# Side-chain substitutions at a nanobody interface with MAP kinase kinase kinase 5-like

The target is mitogen-activated protein kinase kinase kinase 5-like, from Amniota.

Target sequence: MKIETNRLLEELVQKEKELQALLCQAIEEKDQEIKHLKLKSQPIDIPGLPACHLNSPGANTEDSELTEWLRENGADEDTISRFLAEDYSLADVLYYVTRDDLKCLRLRGGMLCTLWKAITDFRDKQT

Starting nanobody, numbered sequentially along the chain: EVQLVESGGGLVQAGGSLRLSCVASGITISTADMAWYRQPPGNERDWVATIVDHSTDYADSVKGRFTVSRDNAKNTLYLQMNSLEPEDTATYYCWDFDRDIWGQGTLVTVSS

Here is the predicted structure of the unmutated complex.
């Protein structure tokens, strides 16, 4: 009786992980749709003129704030690229990103754990 | 309710091996996302190894020497440490990522 209860609990946890995988896929599809819409709102330029994309470097953008925070917490370049690909701001990361959102980034396990700890520590201080 | 208890630490000479155990109660280790951290004397905790969604990952400094594994029947997470170096001297902790729960740690001392 107790053994069957433990098996049922493990099956429920497995189903939750499967649902998380479906959620990660849906988030990825939504993120790709958002990127597609952003491209449509900006004219596609002829090759050789990336100047309008240079407005981000050198300005104090939310990308710069997020990148600095990630580096302060030990993030490598692959980790930073994954966050930037999702178009997160630092505010999104500190206040709104969930544990499941981080798992969807498919970070190395050490980076996942370290960054989630940094986020939860920040959130605990705000209360 | 949830508890993690590390054991298996001790004094070992350089080049030796140890296996650390983390016995869990209140959770089912087979479905838990877990990590090993270590705290060298006078330093902050450093990540060592992770097992998340059945994938394992290791810090570069221990890759190839350390192996994390589970024994679901004993509800235990293991860290097999081979080719130990004096720089591996630390208190080793297991950590439940989902619940933010740490064990009390087990001291490993590697002498030259």
């Amino acid at each position: 009786m107790k053994i069957e209860t433990n098996r049922l609990l493990e099956e429920l946890v497995q189903k939750e992980k499967e649902l998380q995988a479906l959620l990660c896929q849906a988030i990825e599809e939504k993120d790709q749709e958002i990127k597609h819409l952003k491209l449509k709102s900006q004219p596609i330029d002829i090759p050789g003129l990336p100047a309008c994309h240079l407005n981000s470097p050198g300005a104090n953008t939310e990308d710069s704030e997020l990148t600095e925070w990630l580096r302060e917490n030990g993030a490598d370049e692959d980790t930073i690229s994954r966050f930037l690909a999702e178009d997160y701001s630092l505010a999104d990361v500190l206040y709104y990103v969930t544990r499941d959102d981080l798992k969807c980034l498919r970070l190395r396990g050490g980076m996942l754990c370290t960054l989630w700890k940094a986020i939860t520590d920040f959130r605990d201080k705000q209360t | 309710e949830v508890q993690l208890v590390e054991s298996g630490g001790g004094l070992v000479q350089a080049g030796g091996s140890l296996r650390l155990s983390c016995v869990a109660s209140g959770i089912t280790i087979s479905t838990a996302d877990m990590a090993w951290y270590r705290q060298p004397p006078g330093n902050e905790r450093d990540w060592v190894a992770t097992i998340v969604d059945h994938s394992t990952d290791y810090a570069d400094s221990v890759k190839g020497r350390f192996t994390v594994s589970r024994d679901n029947a004993k509800n235990t997470l293991y860290l097999q440490m081979n080719s130990l170096e004096p720089e591996d001297t630390a208190t080793y902790y297991c950590w439940d990522f989902d619940r933010d729960i740490w064990g009390q740690g087990t001291l490993v001392t590697v002498s030259s």

Every structure and effect described here is a computed prediction, and no binding was measured.

## The CDR3 loop

The first variant changes binder Phe97 to Ile in CDR3. The starting design has no reliable placement on the target, so Phe97 has no assignable partners. Predicted binding is about level with the start. The variant is no more convincingly placed, and the starting design remains the running best.

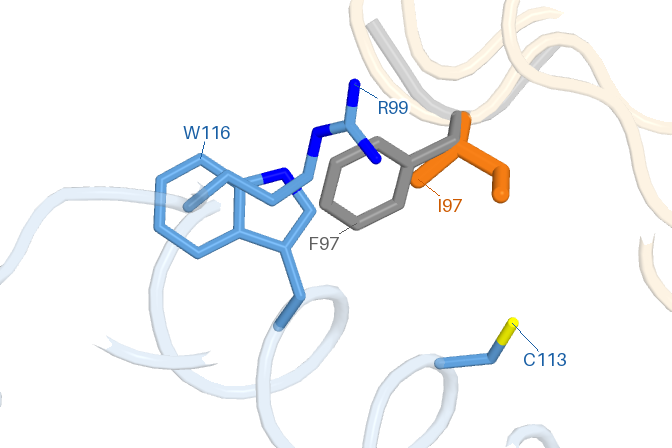
Phe97 to Ile near target Arg99, Cys113 and Trp116, with the old binder laid onto the new pose; the old side chain is gray, the new one orange and target residues blue. The close-ups each come from a single predicted structure, whose polar contacts are dashed; the description keeps to bonds found in a majority of the models.

The next variant takes the same Phe97 to Leu and changes Ser30 to Ala in CDR1, which also lacks defined partners. Its predicted affinity is higher, and both substitutions enter the running best. Leu97 rests against target Arg99, Cys113 and Trp116 and hydrogen bonds to Trp116 through its backbone, while Ala30 makes no consistent contact. Leucine's shape may suit this largely nonpolar patch better than that of β-branched isoleucine, although a contribution from Ala30 cannot be excluded.

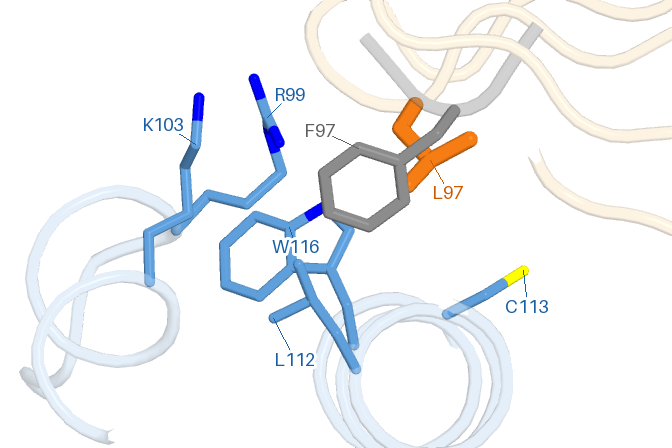
Phe97 to Leu, with target Arg99, Lys103, Leu112, Cys113 and Trp116.

Binder Asp98 lies against target Arg99 and forms a salt bridge with it. Carrying Asp98 to Tyr, the binder is impaired in predicted binding. Tyr98 still meets Arg99, but without the charge pairing. Binder Asp33 and Tyr37 lose their packing with target Arg99 and Cys113, respectively, while binder Asp100 gains a salt bridge to target Lys117. The bulky ring may be displacing its neighbours.

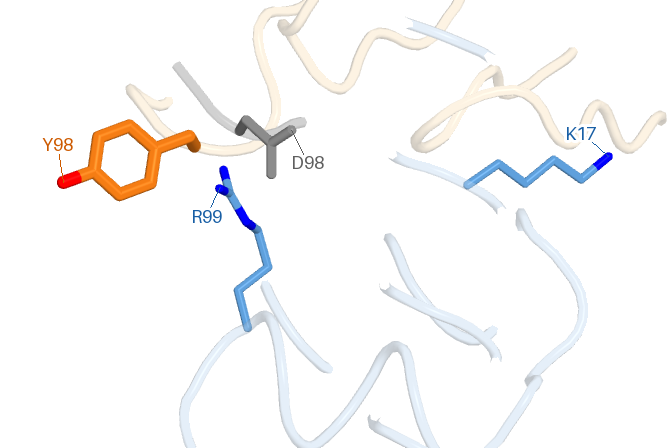
Asp98 to Tyr, with target Lys17 and Arg99.

Asp98 to Leu again alters the partner of target Arg99, now alongside binder Asp100 to Glu, whose original carboxylate sits near the similarly charged target Asp124. The modelled grip is far looser than that of the running best, with no dependable pose. Leucine gives up the salt bridge and glutamate preserves the likely repulsion, so either could be responsible.

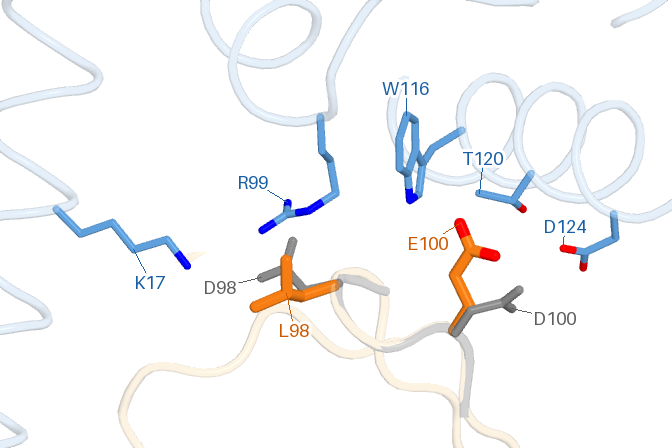
Asp98 to Leu and Asp100 to Glu, overlaid on the earlier pose, with target Lys17, Arg99, Trp116, Thr120 and Asp124.

## Polar positions across the three loops

Neither binder Thr28 in CDR1 nor His54 in CDR2 contacts the target consistently. Introducing Thr28 to Ile and His54 to Asp is predicted to raise binding, and both are carried forward. Asp54 forms a salt bridge with target Lys17, Ile28 grazes target Leu9 and Leu12, and binder Thr31 settles against target Leu12 and Glu16. The pair appears to recruit the target's N-terminal helix, though their shares cannot be separated.

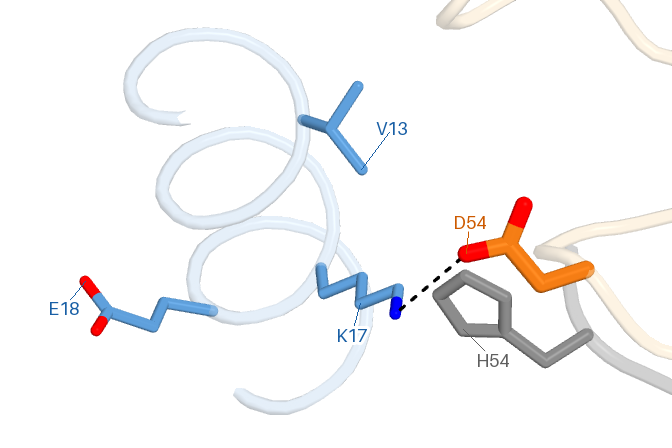
His54 to Asp, with target Val13, Lys17 and Glu18.

The following variant combines Asp54 to Thr, at that bridge to Lys17, with Asp57 to Tyr. Binder Asp57 pairs with target Arg108, lies over Gly109 and Gly110, and hydrogen bonds to the Gly110 backbone. The computed result is a large loss relative to the running best, and the binder cannot be placed with confidence. Removing both carboxylates from a basic surface is a plausible cause.

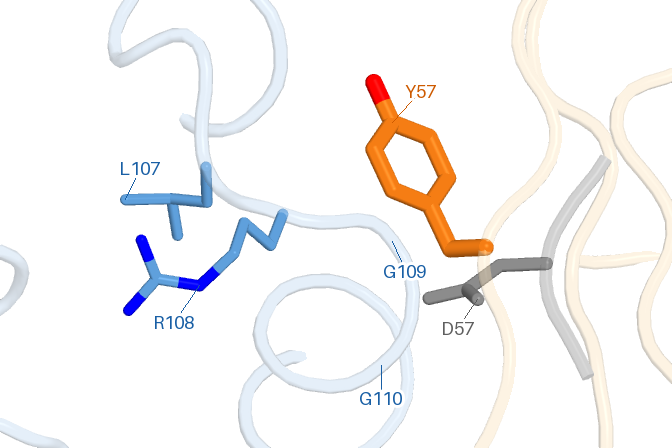
Asp57 to Tyr, with target Leu107, Arg108, Gly109 and Gly110.

Asp54 to Glu lengthens the partner of target Lys17, while Leu97 to Trp enlarges the residue seated against target Arg99, Cys113 and Trp116. Predicted affinity is much lower, and no reliable complex emerges. Since the charge is conserved, an oversized indole at position 97 is an attractive explanation, but the longer acid may also matter.

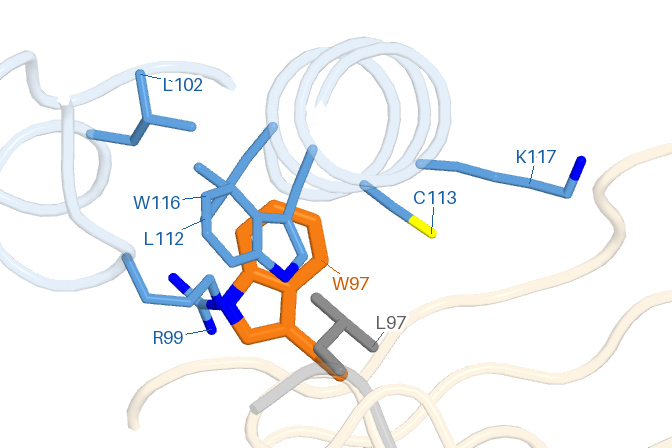
Leu97 to Trp, overlaid on the earlier pose, with target Arg99, Leu112, Cys113 and Trp116.

Binder Asp33 in CDR1 bridges target Arg99 and Lys103, and binder Asp100 touches target Thr120 close to Asp124. With Asp33 to Glu and Asp100 to Gln, the binder is severely impaired in predicted binding and loses its defined pose. Glutamine should relieve the repulsion, so the added length at one or both positions may be the problem.

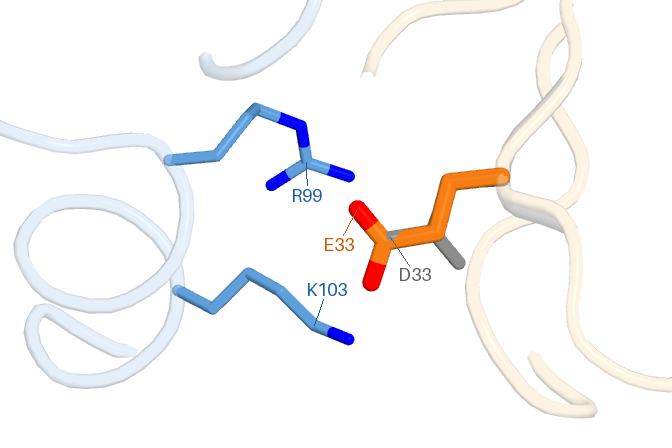
Asp33 to Glu, overlaid on the earlier pose, with target Arg99 and Lys103.

## The face around target Arg99 and Trp116

Asp100 to Thr alters the same binder residue beside target Thr120 and Asp124, this time alone. The modelled grip is tighter, and the variant becomes the running best. Thr100 contacts target Trp116 as well as Thr120, and binder Leu97 reaches target Leu112. A short, neutral side chain probably fits here without repelling Asp124. The gain comes even though binder Asp98 now lies near another acid, the target's own Asp100.

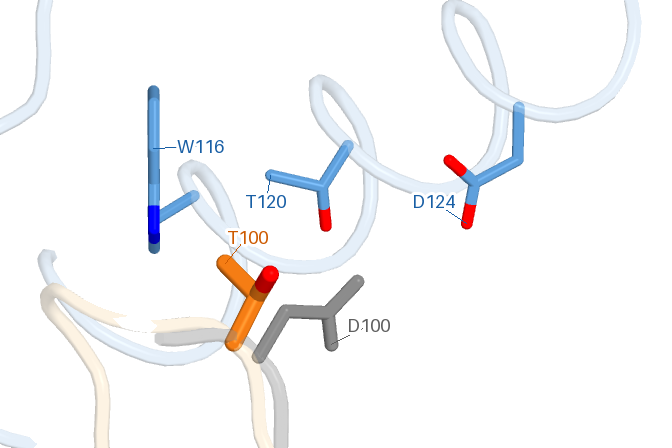
Asp100 to Thr, with target Trp116, Thr120 and Asp124.

Binder Asp98 thus bridges target Arg99 while neighbouring a negative charge, whereas binder Met34 in CDR1 has no persistent target partner. Introducing Met34 to Ile and Asp98 to Gly raises predicted binding, and both are retained. Ile34 stays off the target and Gly98 only brushes Arg99. Packing is also lost between binder Asp33 and target Arg99, Leu97 and target Leu112, and Thr100 and target Trp116. The contacts therefore explain little, although relief of repulsion, backbone freedom or an internal effect of Ile34 could help.

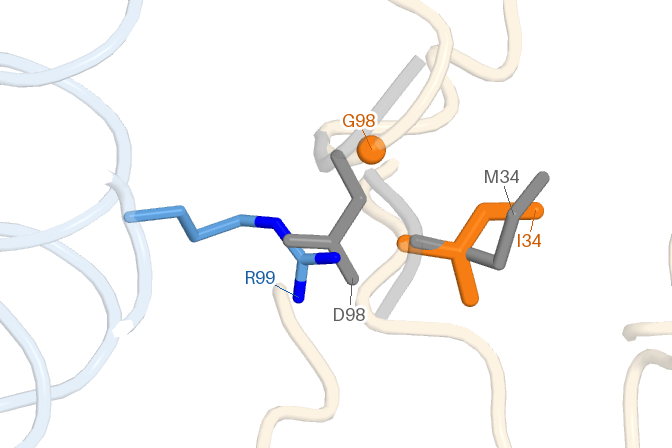
Asp98 to Gly and Met34 to Ile, with target Arg99.

Asp57 to Asn neutralises the binder residue that engages target Arg108, Gly109 and Gly110. It comes with Trp95 to Tyr in CDR3, where the indole lies against target Trp116 and Lys117. The outcome is a large predicted loss, with no trustworthy placement. Both substitutions look conservative, yet one removes a charge and the other shrinks an aromatic surface, and either may be costly.

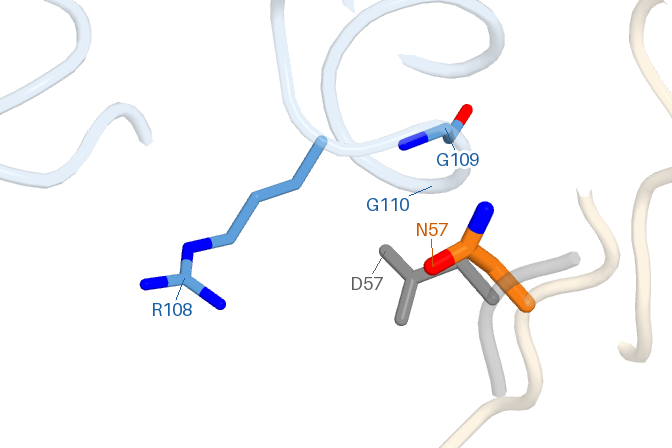
Asp57 to Asn, with target Arg108, Gly109 and Gly110.

Asp33 to Lys reverses the charge facing target Arg99 and Lys103, and Gly98 to Tyr adds a ring where the binder only skims Arg99. Computed affinity is far below that of the running best, and the pose is unresolved. Lysine is probably repelled by these basic residues, and tyrosine at position 98 was already unfavourable alone.

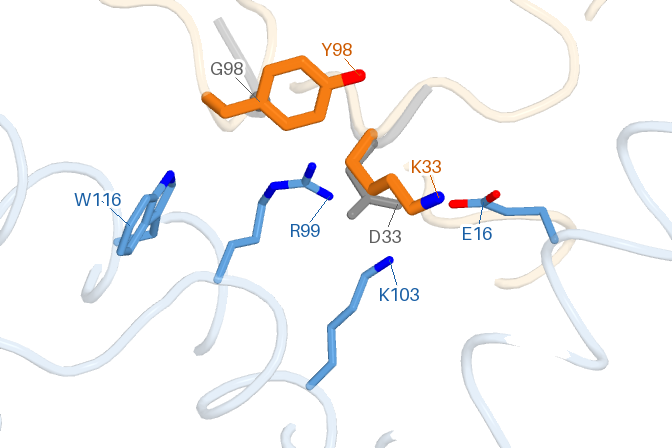
Gly98 to Tyr and Asp33 to Lys, overlaid on the earlier pose, with target Glu16, Arg99, Lys103 and Trp116.

Binder Thr31 contacts target Leu12, Val13 and Glu16, and Thr50 in CDR2 contacts target Gly109 and Cys113. Carrying Thr31 to Ile and Thr50 to Tyr, the binder is weakened in predicted binding. Ile31 no longer reaches Leu12, and Tyr50 cedes Gly109 to binder Trp47. Binder Asp57 loses both its salt bridge and its hydrogen bond, suggesting that the ring pushes CDR2 off this close-fitting patch.

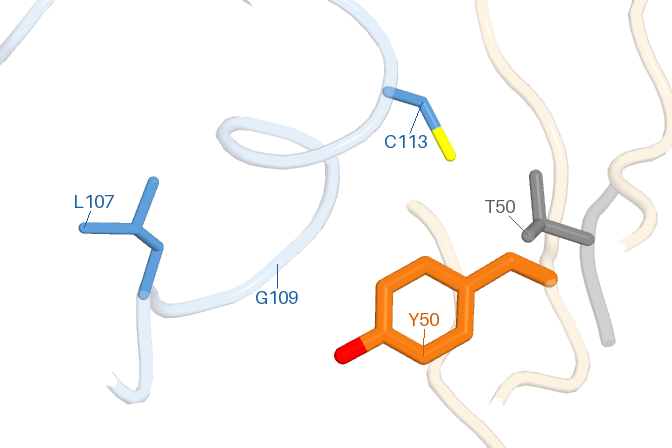
Thr50 to Tyr, with target Leu107, Gly109 and Cys113.

Thr100 to Tyr enlarges the binder residue resting on target Thr120. The predicted grip is much looser than before. Tyr100 keeps that contact and even adds a hydrogen bond to target Asp121, so the contacts do not account for the loss. It does agree with the poor results of variants bearing other long side chains here.

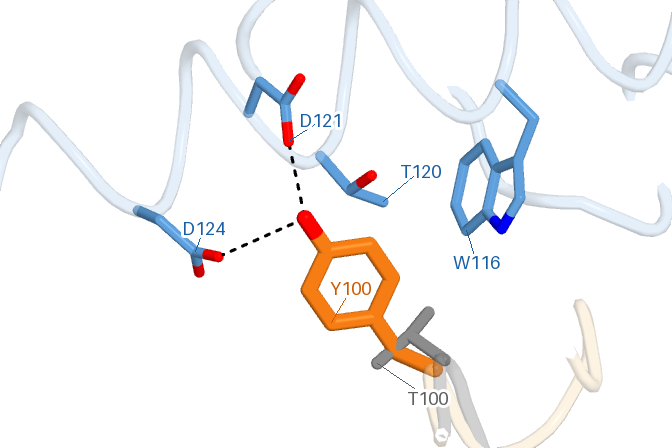
Thr100 to Tyr, with target Trp116, Thr120, Asp121 and Asp124.

## The surface from target Lys103 to Cys113

Binder Asp57 pairs with target Arg108, touches Gly109 and accepts a hydrogen bond from the Gly110 backbone. Introducing Asp57 to Glu alone lowers predicted binding. Glu57 preserves the salt bridge and the packing but loses the hydrogen bond. Charge is apparently not enough, and the extra methylene probably moves the carboxylate out of register with the backbone.

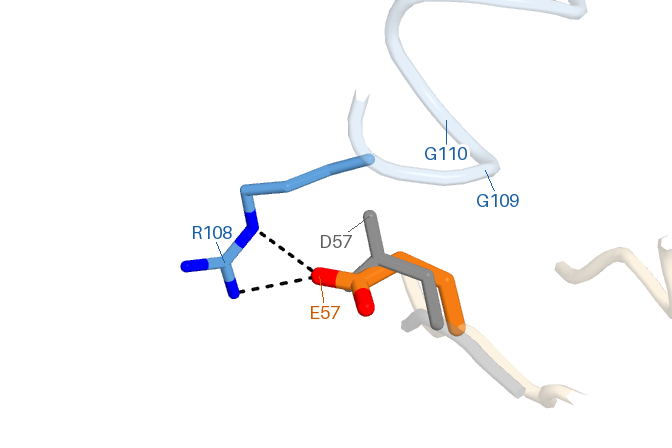
Asp57 to Glu, with target Arg108, Gly109 and Gly110.

Asp57 to Trp replaces that same carboxylate, together with Thr50 to Gln at the contact with target Gly109 and Cys113. The computed result is a loss relative to the running best. Trp57 covers Arg108 and Gly109 without either polar interaction, Gln50 makes only glancing contacts, and binder Val52 leaves target Lys103. New packing by binder Trp47 and Asp53 seems not to compensate.

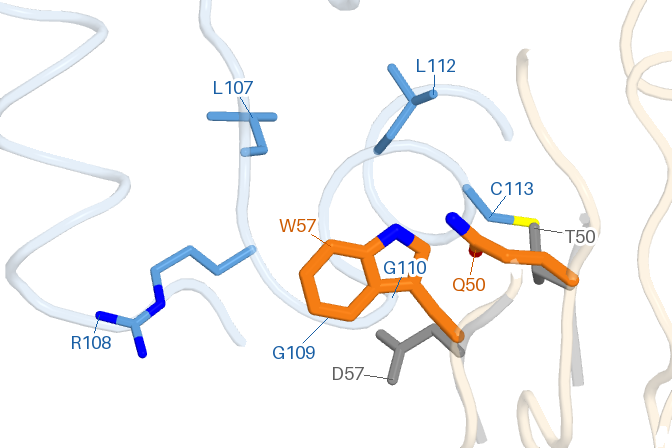
Asp57 to Trp and Thr50 to Gln, with target Arg108, Gly109, Gly110, Leu112 and Cys113.

Asp33 to Glu revisits the partner of target Arg99 and Lys103, now with Gly98 to Ser at the light contact with Arg99. Predicted affinity is lower. Glu33 keeps both bridges and Ser98 still brushes Arg99, but binder Val52 parts from Lys103, and Leu97 trades Arg99 for target Leu112. Even this modest added bulk may disturb the surrounding fit.

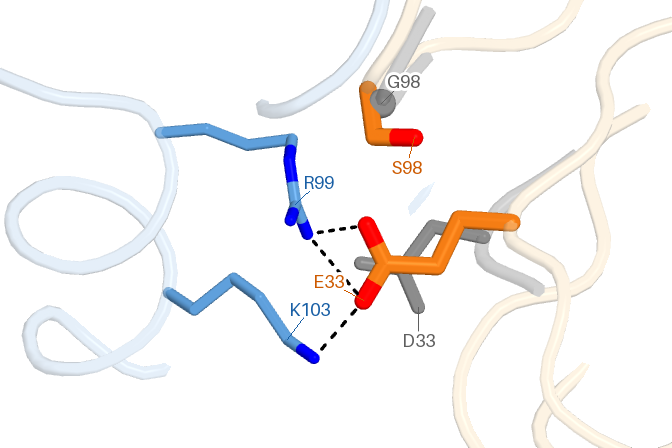
Asp33 to Glu and Gly98 to Ser, with target Arg99 and Lys103.

Binder Asp53 forms a salt bridge with target Lys103, and Asp57 engages the target from Arg108 to Gly110. With Asp53 to Gln and Asp57 to Ser, the binder is impaired in modelled binding. Gln53 lies against target Gln20 instead, Ser57 hydrogen bonds to the Gly109 backbone, and binder Val52 loses Lys103. These neutral contacts probably cannot replace the salt bridges.

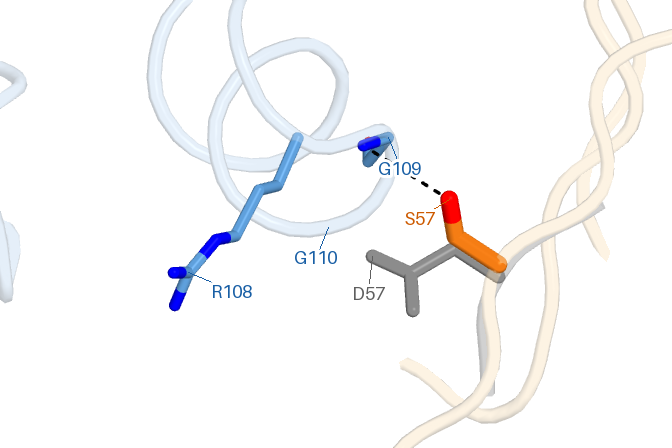
Asp57 to Ser, with target Arg108, Gly109 and Gly110.

Thr50 to Asn and Leu97 to Phe alter binder residues that share target Cys113, the first also touching Gly109 and the second Arg99 and Trp116. The expected grip is far looser. Both residues keep their partners and Phe97 adds target Leu112, but binder Asp57 loses its hydrogen bond to Gly110. A subtle misfit is possible, although the contacts hardly explain so large a drop.

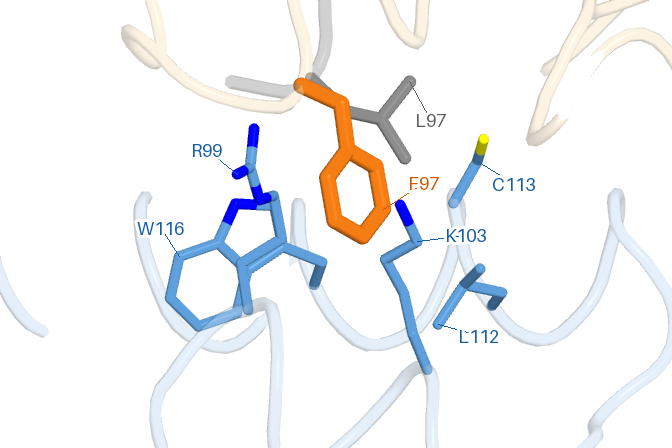
Leu97 to Phe, with target Arg99, Lys103, Leu112, Cys113 and Trp116.

## The interface as a whole

The best design overall carries Thr28 to Ile, Ser30 to Ala, Met34 to Ile, His54 to Asp, Phe97 to Leu, Asp98 to Gly and Asp100 to Thr. It is predicted to bind far better than the start, through a confidently modelled interface.

Final sequence: EVQLVESGGGLVQAGGSLRLSCVASGIIIATADIAWYRQPPGNERDWVATIVDDSTDYADSVKGRFTVSRDNAKNTLYLQMNSLEPEDTATYYCWDLGRTIWGQGTLVTVSS

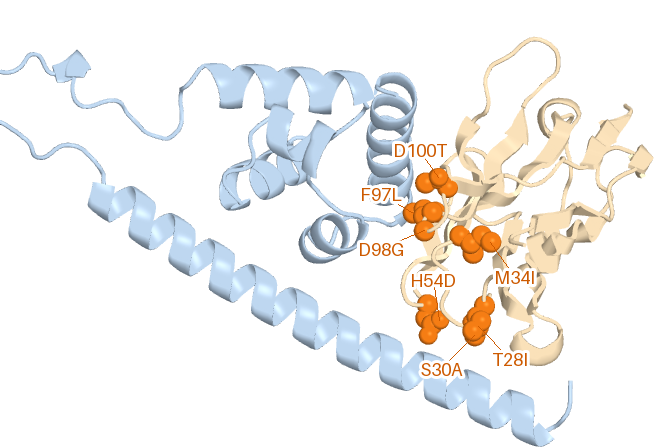
The final complex, with the target pale blue, the binder pale orange and side chains that differ from the start as orange spheres.

The predictions favour short acids facing the target's basic residues: binder Asp33 at Arg99 and Lys103, Asp53 at Lys103, Asp54 at Lys17 and Asp57 at Arg108. The evidence is most direct at position 57, where aspartate also reaches the target's Gly110 backbone and glutamate does not.

These charges flank a less polar centre, where binder Leu97 meets target Cys113 and Trp116, and binder Trp95 meets Trp116 and Lys117. Framework Tyr37, Trp47 and Trp102 add aromatic contacts, untested by substitution. Compact side chains are favoured elsewhere: binder Thr31 against the target's N-terminal helix, Thr50 against Gly109, Gly98 beside Arg99 and Thr100 against Thr120.

The predictions disfavour lengthening, neutralising or reversing the paired aspartates, placing an acid near target Asp124, and putting aromatic rings at binder positions 50, 57, 97, 98 or 100, although several of these changes were seen only in pairs. On this surface, side-chain length and charge appear to matter more than added contact.